The starting design was a 92-residue helical minibinder that rested its second and third helices against the acyl carrier protein of Enhygromyxa salina. Nothing was measured: all structures and effects on binding were computed predictions.

Target sequence: MHAHQAQTDPVALIEELTNMIAHKLDVRIDEADITPTVPLLEGGLLLDSMILFELITLIEQRYEVVFPSDGLNTENFANLTVLAGHVNGLIAAKAGQGGRG

Starting design: PDARELAKGILEEIFEEFKEKVNGDSKEWRKKMGEFKFEAIKVVKEIKREYEEKSDDDDDDDDEKKELKELLKEIDEEFEEFIEEFFEEAKQ

Here is the predicted structure of the unmutated complex.
């Protein structure tokens, strides 16, 4: 039985990100409309700057990671599948780096 | 200037550069809009962090966060106005 964090499981991470968007951000988006491949920006949910900022803040707080400036772009935020992959990379990098600060 | 004023000045400069580069094609400015949204977020994140480090009281960080979020909302509205004006000119 493994007790590892769900952060390395892309499906669980996508579900957590879906919950953030549907229930923790001040948006009026039904959870059913938030799918792993729906675009977060143009052609999809159309999240604006303020909402994206809140989402980034929630992710950084929940997983105790920091998005590097060059990771804040439309490619990494294309949809939840891509975003979850990037966030998992940040979590893994934090866990794999020496020095707990 | 406070954090909001500093961020606003920087974002207005970046927005003017964006407007000069966007010309004609709706597909191009849609792509540039996404890029500008993240540029705006980066500016706000950096300024928020800098002003939190200078704050004597951690409770002031929540007020700065609220003001910077309001600035992002205002910038989103300026984007909408620019796009509407841009398409009105293209129709003529």
């Amino acid at each position: 039985m493994h007790a590892h964090q769900a952060q390395t499981d892309p499906v669980a991470l996508i579900e957590e990100l879906t919950n953030m968007i549907a229930h923790k951000l001040d948006v009026r988006i039904d959870e059913a409309d938030i799918t792993p491949t729906v675009p977060l920006l143009e052609g999809g949910l159309l999240l604006d700057s303020m909402i994206l900022f809140e989402l980034i803040t929630l992710i950084e707080q929940r997983y105790e990671v920091v998005f590097p400036s060059d990771g804040l772009n439309t490619e990494n935020f294309a949809n939840l599948t891509v975003l979850a992959g990037h966030v998992n990379g940040l979590i893994a990098a934090k866990a794999g780096q020496g020095g707990r600060g | 200037p406070d954090a909001r004023e500093l961020a606003k000045g920087i974002l207005e400069e970046i927005f003017e550069e964006f407007k000069e580069k966007v010309n004609g094609d709706s597909k191009e400015w849609r792509k540039k809009m996404g890029e500008f949204k993240f540029e705006a977020i980066k500016v706000v994140k950096e300024i928020k962090r800098e002003y939190e480090e200078k704050s004597d009281d951690d409770d002031d960080d929540d007020d700065e966060k609220k003001e910077l979020k309001e600035l992002l909302k205002e910038i989103d509205e300026e984007f909408e106005e620019f796009i509407e004006e841009f398409f009105e000119e293209a129709k003529q």

On the binder's helix 2, F38 lay among target L41, L52, L72, N73, T74 and F77, while K37 hydrogen-bonded to the backbone of target L47. Binder I41, V44, K45, K69 and L72 surrounded target F53, with K45 and K69 also forming salt bridges to target E60 and E54, respectively. On helix 3, binder D76 hydrogen-bonded to target S49. This design was the first incumbent, the best so far, from which mutants were made and against which they were judged.

## Mutant 1

M33->L, K37->E and F38->Y were predicted to be very harmful. No reliable pose emerged, but the glutamate may have been repelled by target D48, which the lysine had touched, and the tyrosine hydroxyl may have fitted poorly in a partly hydrophobic pocket.

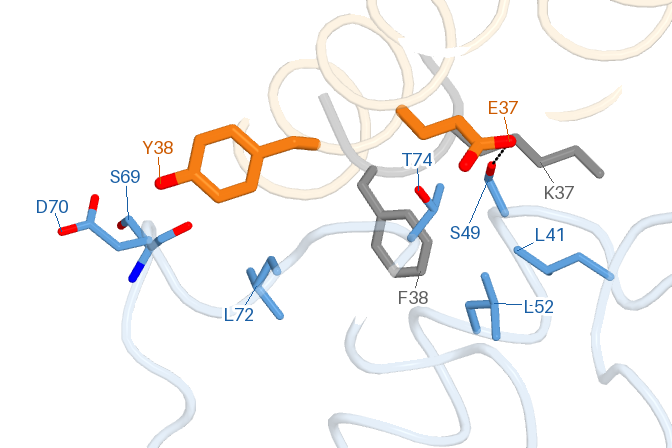
F38->Y and K37->E near target L41, S49, L52 and L72, with old side chains gray, new ones orange and target residues blue. The close-ups each come from a single predicted structure, whose polar contacts are dashed; the text counts only contacts that most of the models share.

## Mutant 2

F38->M, I41->V and K48->L were expected to help. Methionine kept the phenylalanine's partners except target L41, and valine gave up target I56. Leucine packed against target F53, which the lysine had only grazed. Better nonpolar cover for that ring is a plausible cause, although no change was tested alone. All three passed into the new incumbent, in which binder D76 also bonded to the backbone of target M50.

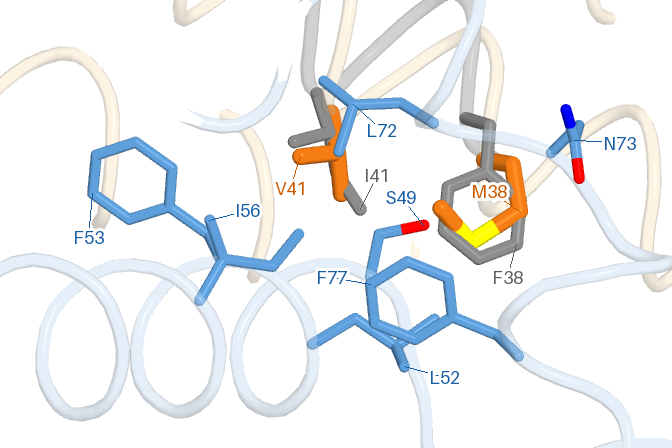
F38->M and I41->V beside target L52, F53, I56 and F77.

## Mutant 3

With R30->S, K37->L and V44->A, the design scored far below the incumbent. Its placement was uncertain. Leucine's side chain could not replace the lysine's hydrogen bond to target L47, and the shorter serine and alanine probably offered less to target E42 and F53.

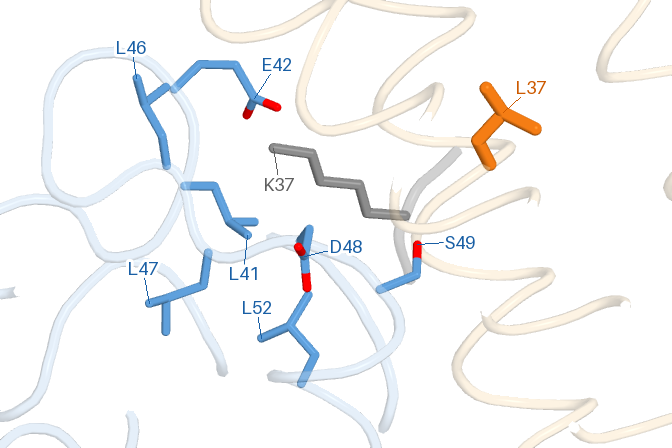
K37->L, laid onto the incumbent's pose, near target L47, D48 and S49.

## Mutant 4

The predicted effect of R30->V, K69->Q and L72->A was strongly negative. Valine still reached target E42, but glutamine lost the salt bridge to target E54. Alanine let go of target M50 and F53, and binder D76 lost its bond to the M50 backbone. Together these losses suggested a loosened helix 3.

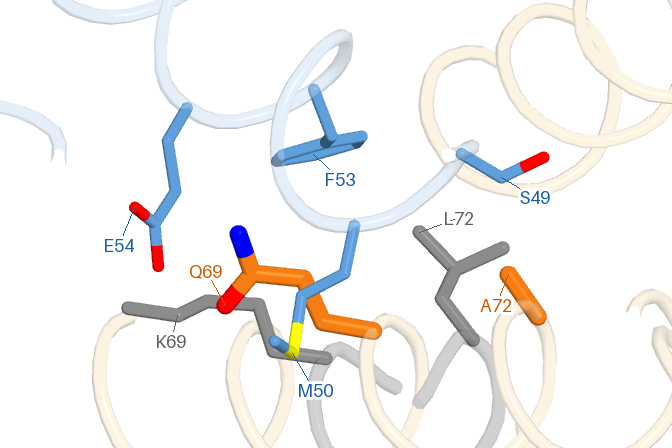
K69->Q and L72->A facing target S49, M50, F53 and E54.

## Mutant 5

K37->R, M38->I and K42->F were expected to hurt. Arginine lay against target D48 and S49 without bonding to target L47, and the branched isoleucine missed target L52. Binder D76 again lost its bond to target M50. Phenylalanine added contact with target S69, apparently too little to compensate.

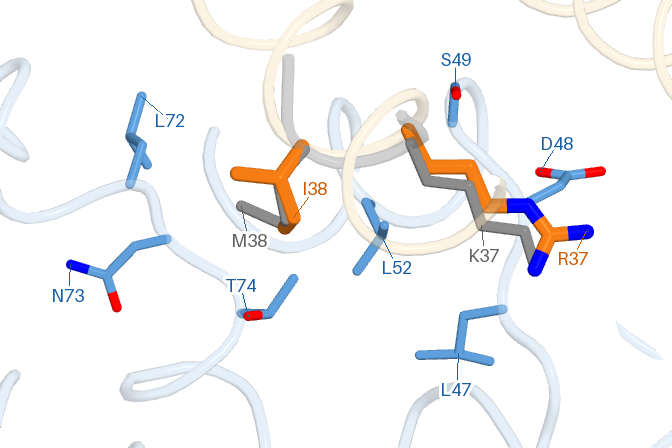
M38->I and K37->R among target L47, D48, L52 and N73.

## Mutant 6

The mutant carrying M33->F, M38->N and E46->Y scored far below the incumbent. It had no dependable pose. Binder M33 and E46 had contributed little contact, so suspicion fell on asparagine, a polar amide placed where methionine had met target L52, L72 and F77.

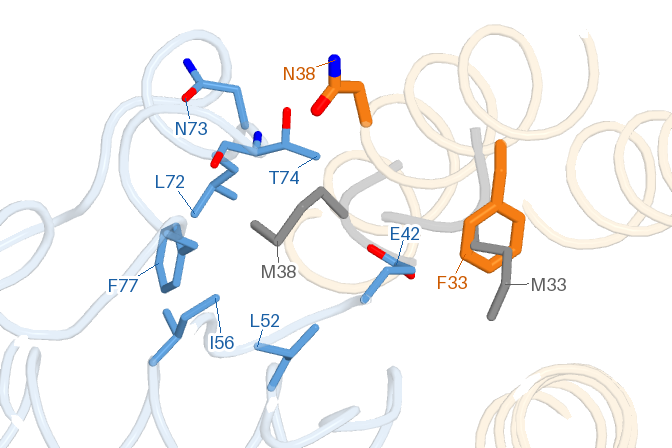
M38->N and M33->F, overlaid on the incumbent's pose, with target E42, L52, L72 and F77.

## Mutant 7

For K37->V, V41->I and D76->Y, the predicted effect was sharply negative. Isoleucine regained target I56, but valine lost the bond to target L47, and tyrosine kept none of the aspartate's bonds to target S49 and M50. A short carboxylate suits the exposed backbone amides at the start of a helix, a role that tyrosine probably could not fill.

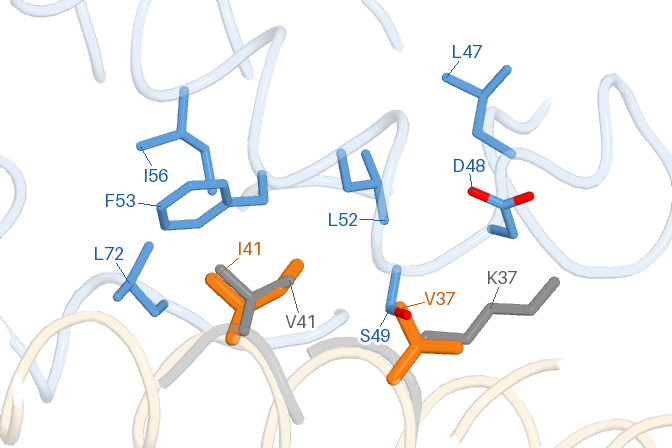
V41->I and K37->V near target L47, S49, F53 and I56.

## Mutant 8

E46->D, L72->Q and D76->N were expected to hurt badly. The new aspartate gained a hydrogen bond to target S69, but glutamine retained only target F53. Asparagine still bonded to target S49 yet lost the backbone bonds, and binder K69 left target F53 and E54. Any relief from removing a negative charge beside target D48 was apparently outweighed.

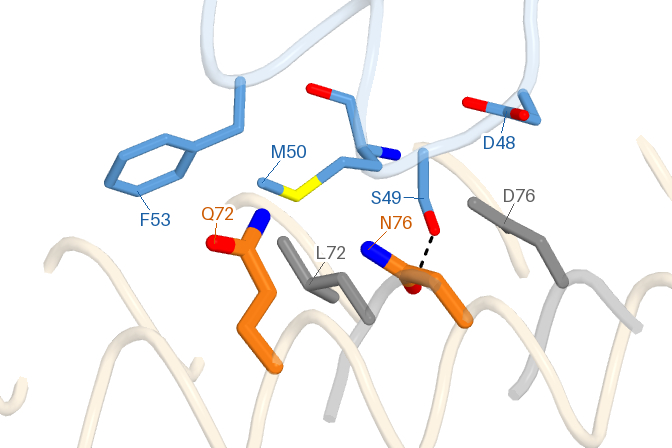
D76->N and L72->Q against target D48, S49, M50 and F53.

## Mutant 9

Together, R30->V, L72->K and D76->E were predicted to be very harmful. The complex could not be modelled with confidence. Lysine brought charge to a site between the nonpolar target M50 and F53, and glutamate may have been too long to reproduce the aspartate's hydrogen bonds.

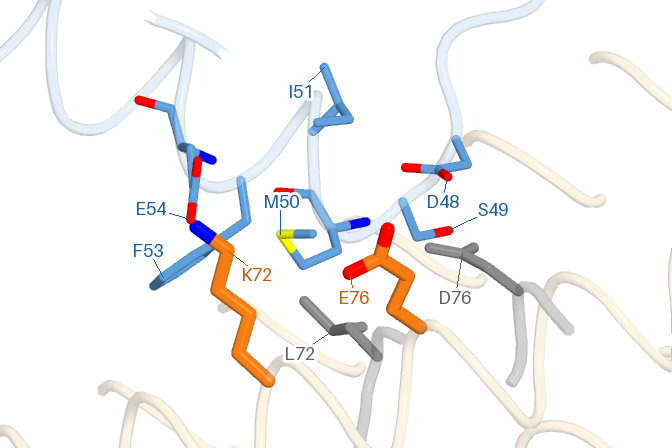
D76->E and L72->K, placed on the incumbent's pose, near target S49, M50 and F53.

## Mutant 10

Combining M33->L, K37->I and K69->R had a large negative predicted effect. No trustworthy pose was available to explain it. Arginine preserved the charge facing target E54, whereas isoleucine removed both a donor for target L47 and a positive charge near target D48, making it the likelier cause.

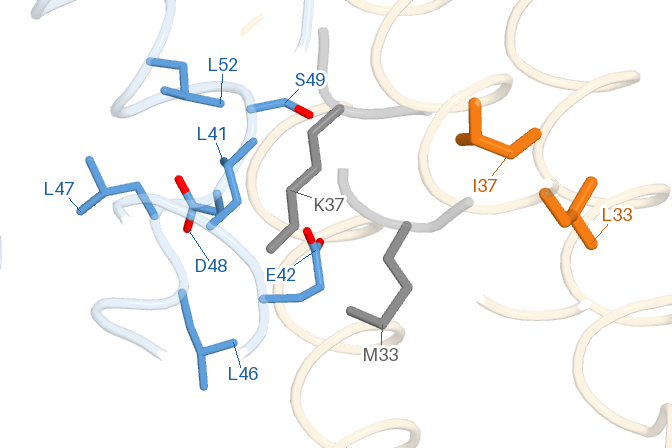
K37->I and M33->L, laid onto the incumbent's pose, with target E42, L47 and D48.

## Mutant 11

After K42->W, V44->R and L48->K, the design scored far below the incumbent. Its pose was unresolved. Binder V44 and L48 had both rested on target F53, so charged replacements plausibly spoiled that patch, and tryptophan may have crowded target L72.

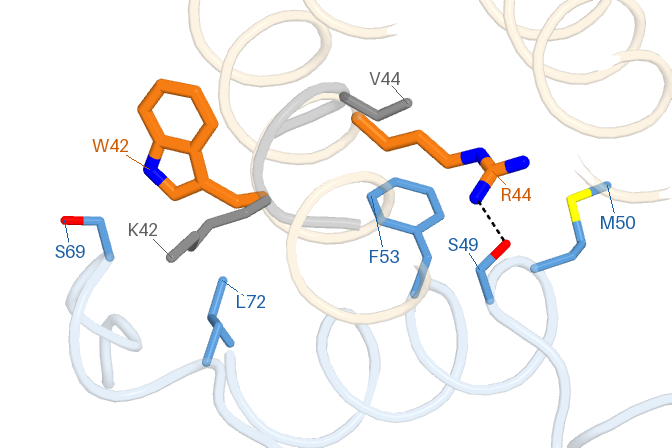
V44->R and K42->W near target F53, S69 and L72.

## Mutant 12

E35->Q, K37->I and K69->R were expected to hurt greatly. Again there was no reliable pose. Binder E35 had only brushed target T74, so the pair shared with mutant 10 was probably responsible, although the effects of its two changes could not be separated.

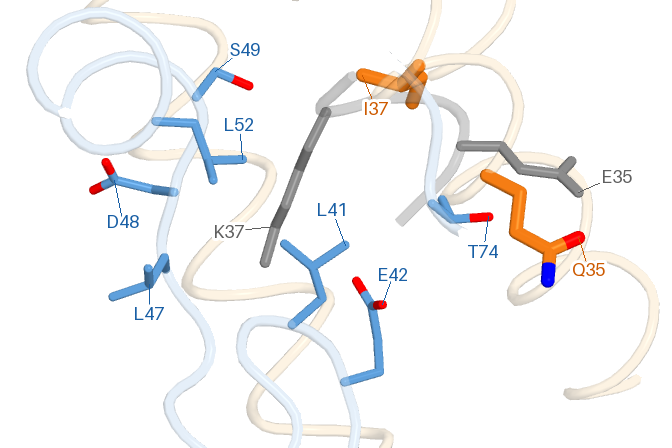
K37->I and E35->Q, overlaid on the incumbent's pose, beside target L47, D48 and T74.

## Mutant 13

The predicted effect of R30->N, M38->N and L72->I was strongly negative. As in mutant 6, asparagine at binder position 38 came with an uncertain placement. This was consistent with a pocket that preferred a nonpolar occupant, though the other changes may have contributed.

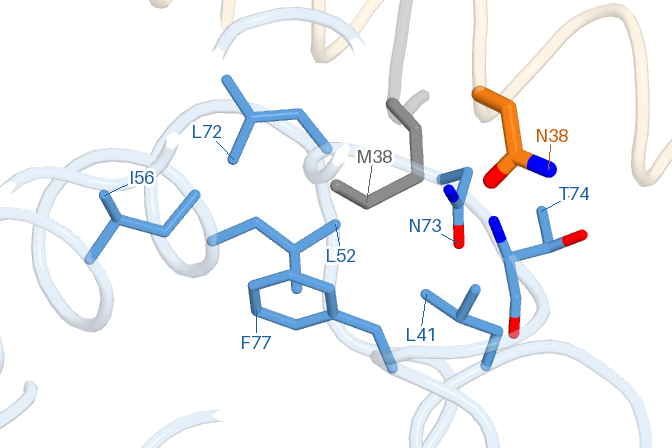
M38->N, placed on the incumbent's pose, among target L52, L72, N73 and F77.

## Mutant 14

K37->R, M38->A and K73->R were predicted to be harmful. Alanine touched only target N73, presumably leaving the pocket underfilled, and binder R37 again missed the bond to target L47. Binder R73 and E46 settled against target M50 and S69, respectively, but these peripheral gains seemed insufficient.

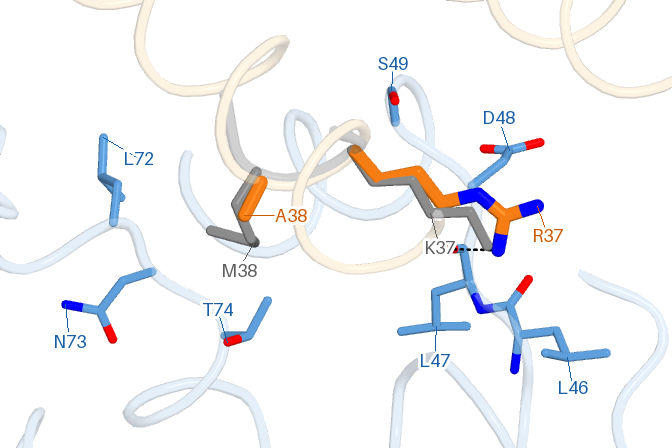
K37->R and M38->A near target L47, D48, L72 and N73.

## Mutant 15

The mutant with M33->R, L48->I and L72->I scored far below the incumbent. Contacts at the changed sites did not explain this: arginine gained a salt bridge to target E42, and both isoleucines kept the leucines' partners. Elsewhere, binder K45 lost target L72, while binder D76 lost target D48 and its bond to the S49 backbone. Branching close to the binder's main chain may have shifted the fit.

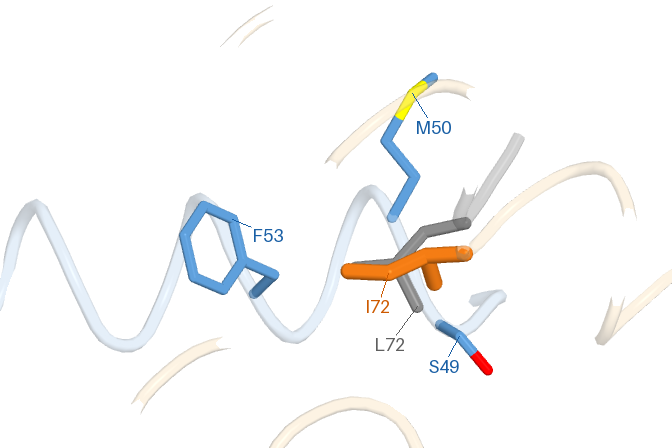
L72->I against target S49, M50 and F53.

## Mutant 16

M38->F, K45->P and L72->Q were expected to hurt severely. No convincing pose was found. Phenylalanine had been accommodated in the starting design, but proline removed the charge that paired with target E60 and probably distorted helix 2. Glutamine had already packed less broadly than leucine in mutant 8.

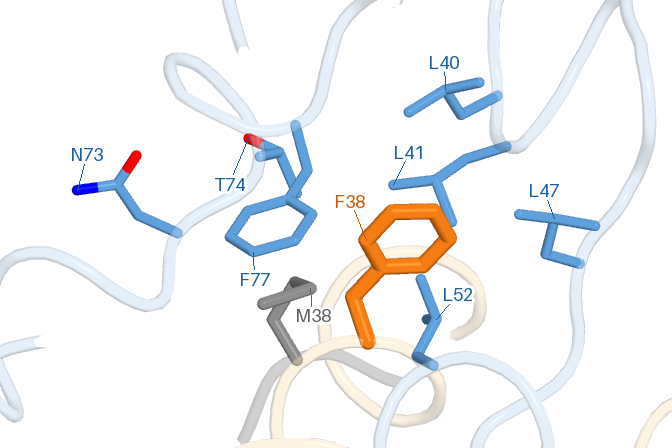
M38->F, laid onto the incumbent's pose, among target L41, L52, T74 and F77.

## Mutant 17

With K37->H, K42->V and D59->A, the design scored above the incumbent. Histidine exchanged the bond to target L47 for hydrogen bonds to the side chain and backbone of target S49. Valine kept the contact with target L72, and binder position 59 made no lasting contact before or after. The new bonds offered a likely explanation, though histidine was not tested alone. All three changes were carried forward.

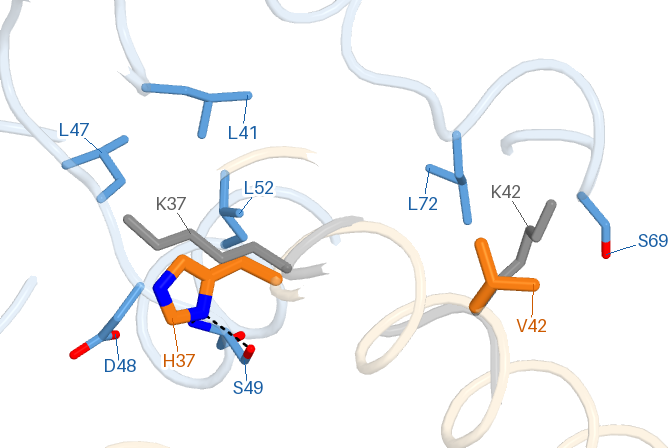
K37->H and K42->V beside target L47, D48, S49 and L72.

## Mutant 18

R30->A, F36->W and K45->D were predicted to be very harmful to the new incumbent. The pose was indeterminate. Binder R30 and F36 had only skimmed the target, whereas K45 had lain along target F53, I56 and L72 and paired with target E60. A short aspartate probably lost that packing and repelled the glutamate.

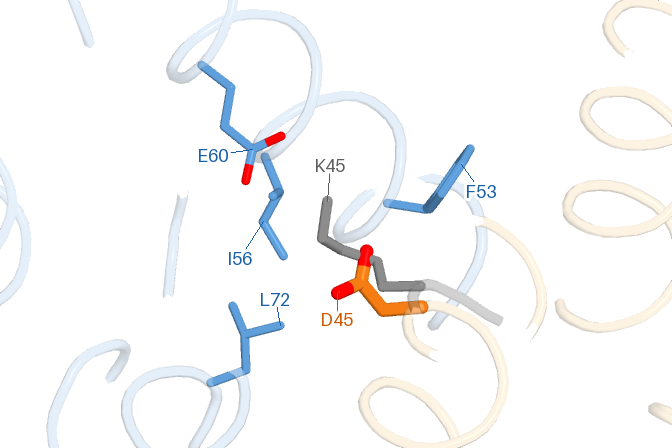
K45->D, overlaid on the incumbent's pose, near target F53, I56, E60 and L72.

## The resulting design

The best design overall was mutant 17, which scored above the start and had a confidently predicted interface. It carried K37->H, F38->M, I41->V, K42->V, K48->L and D59->A.

Final design: PDARELAKGILEEIFEEFKEKVNGDSKEWRKKMGEFHMEAVVVVKEILREYEEKSDDDADDDDEKKELKELLKEIDEEFEEFIEEFFEEAKQ

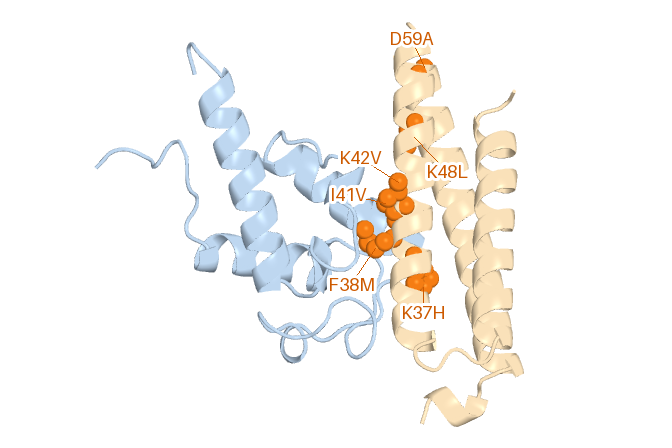
The final complex, with the target pale blue, the binder pale orange and side chains that differ from the start as orange spheres.

The predictions favored a binder that surrounded target F53 with aliphatic side chains: valines at 41 and 44, and leucines at 48 and 72. The pocket lined by target L52, L72 and F77 suited a long nonpolar residue such as methionine at binder position 38. Target S49 was best served by precise hydrogen-bonding partners, binder H37 and D76, while lysines at binder positions 45 and 69 combined packing on target F53 with salt bridges to target E60 and E54.

Because changes always came in groups, the warnings for single positions remained inferences. The predictions disfavored binders with acidic or aliphatic residues at 37, small or polar ones at 38, charge at 44 or 48, proline or aspartate at 45, and every replacement tried for K69, L72 or D76. Added contacts at the rim did not make up for losses at these central sites.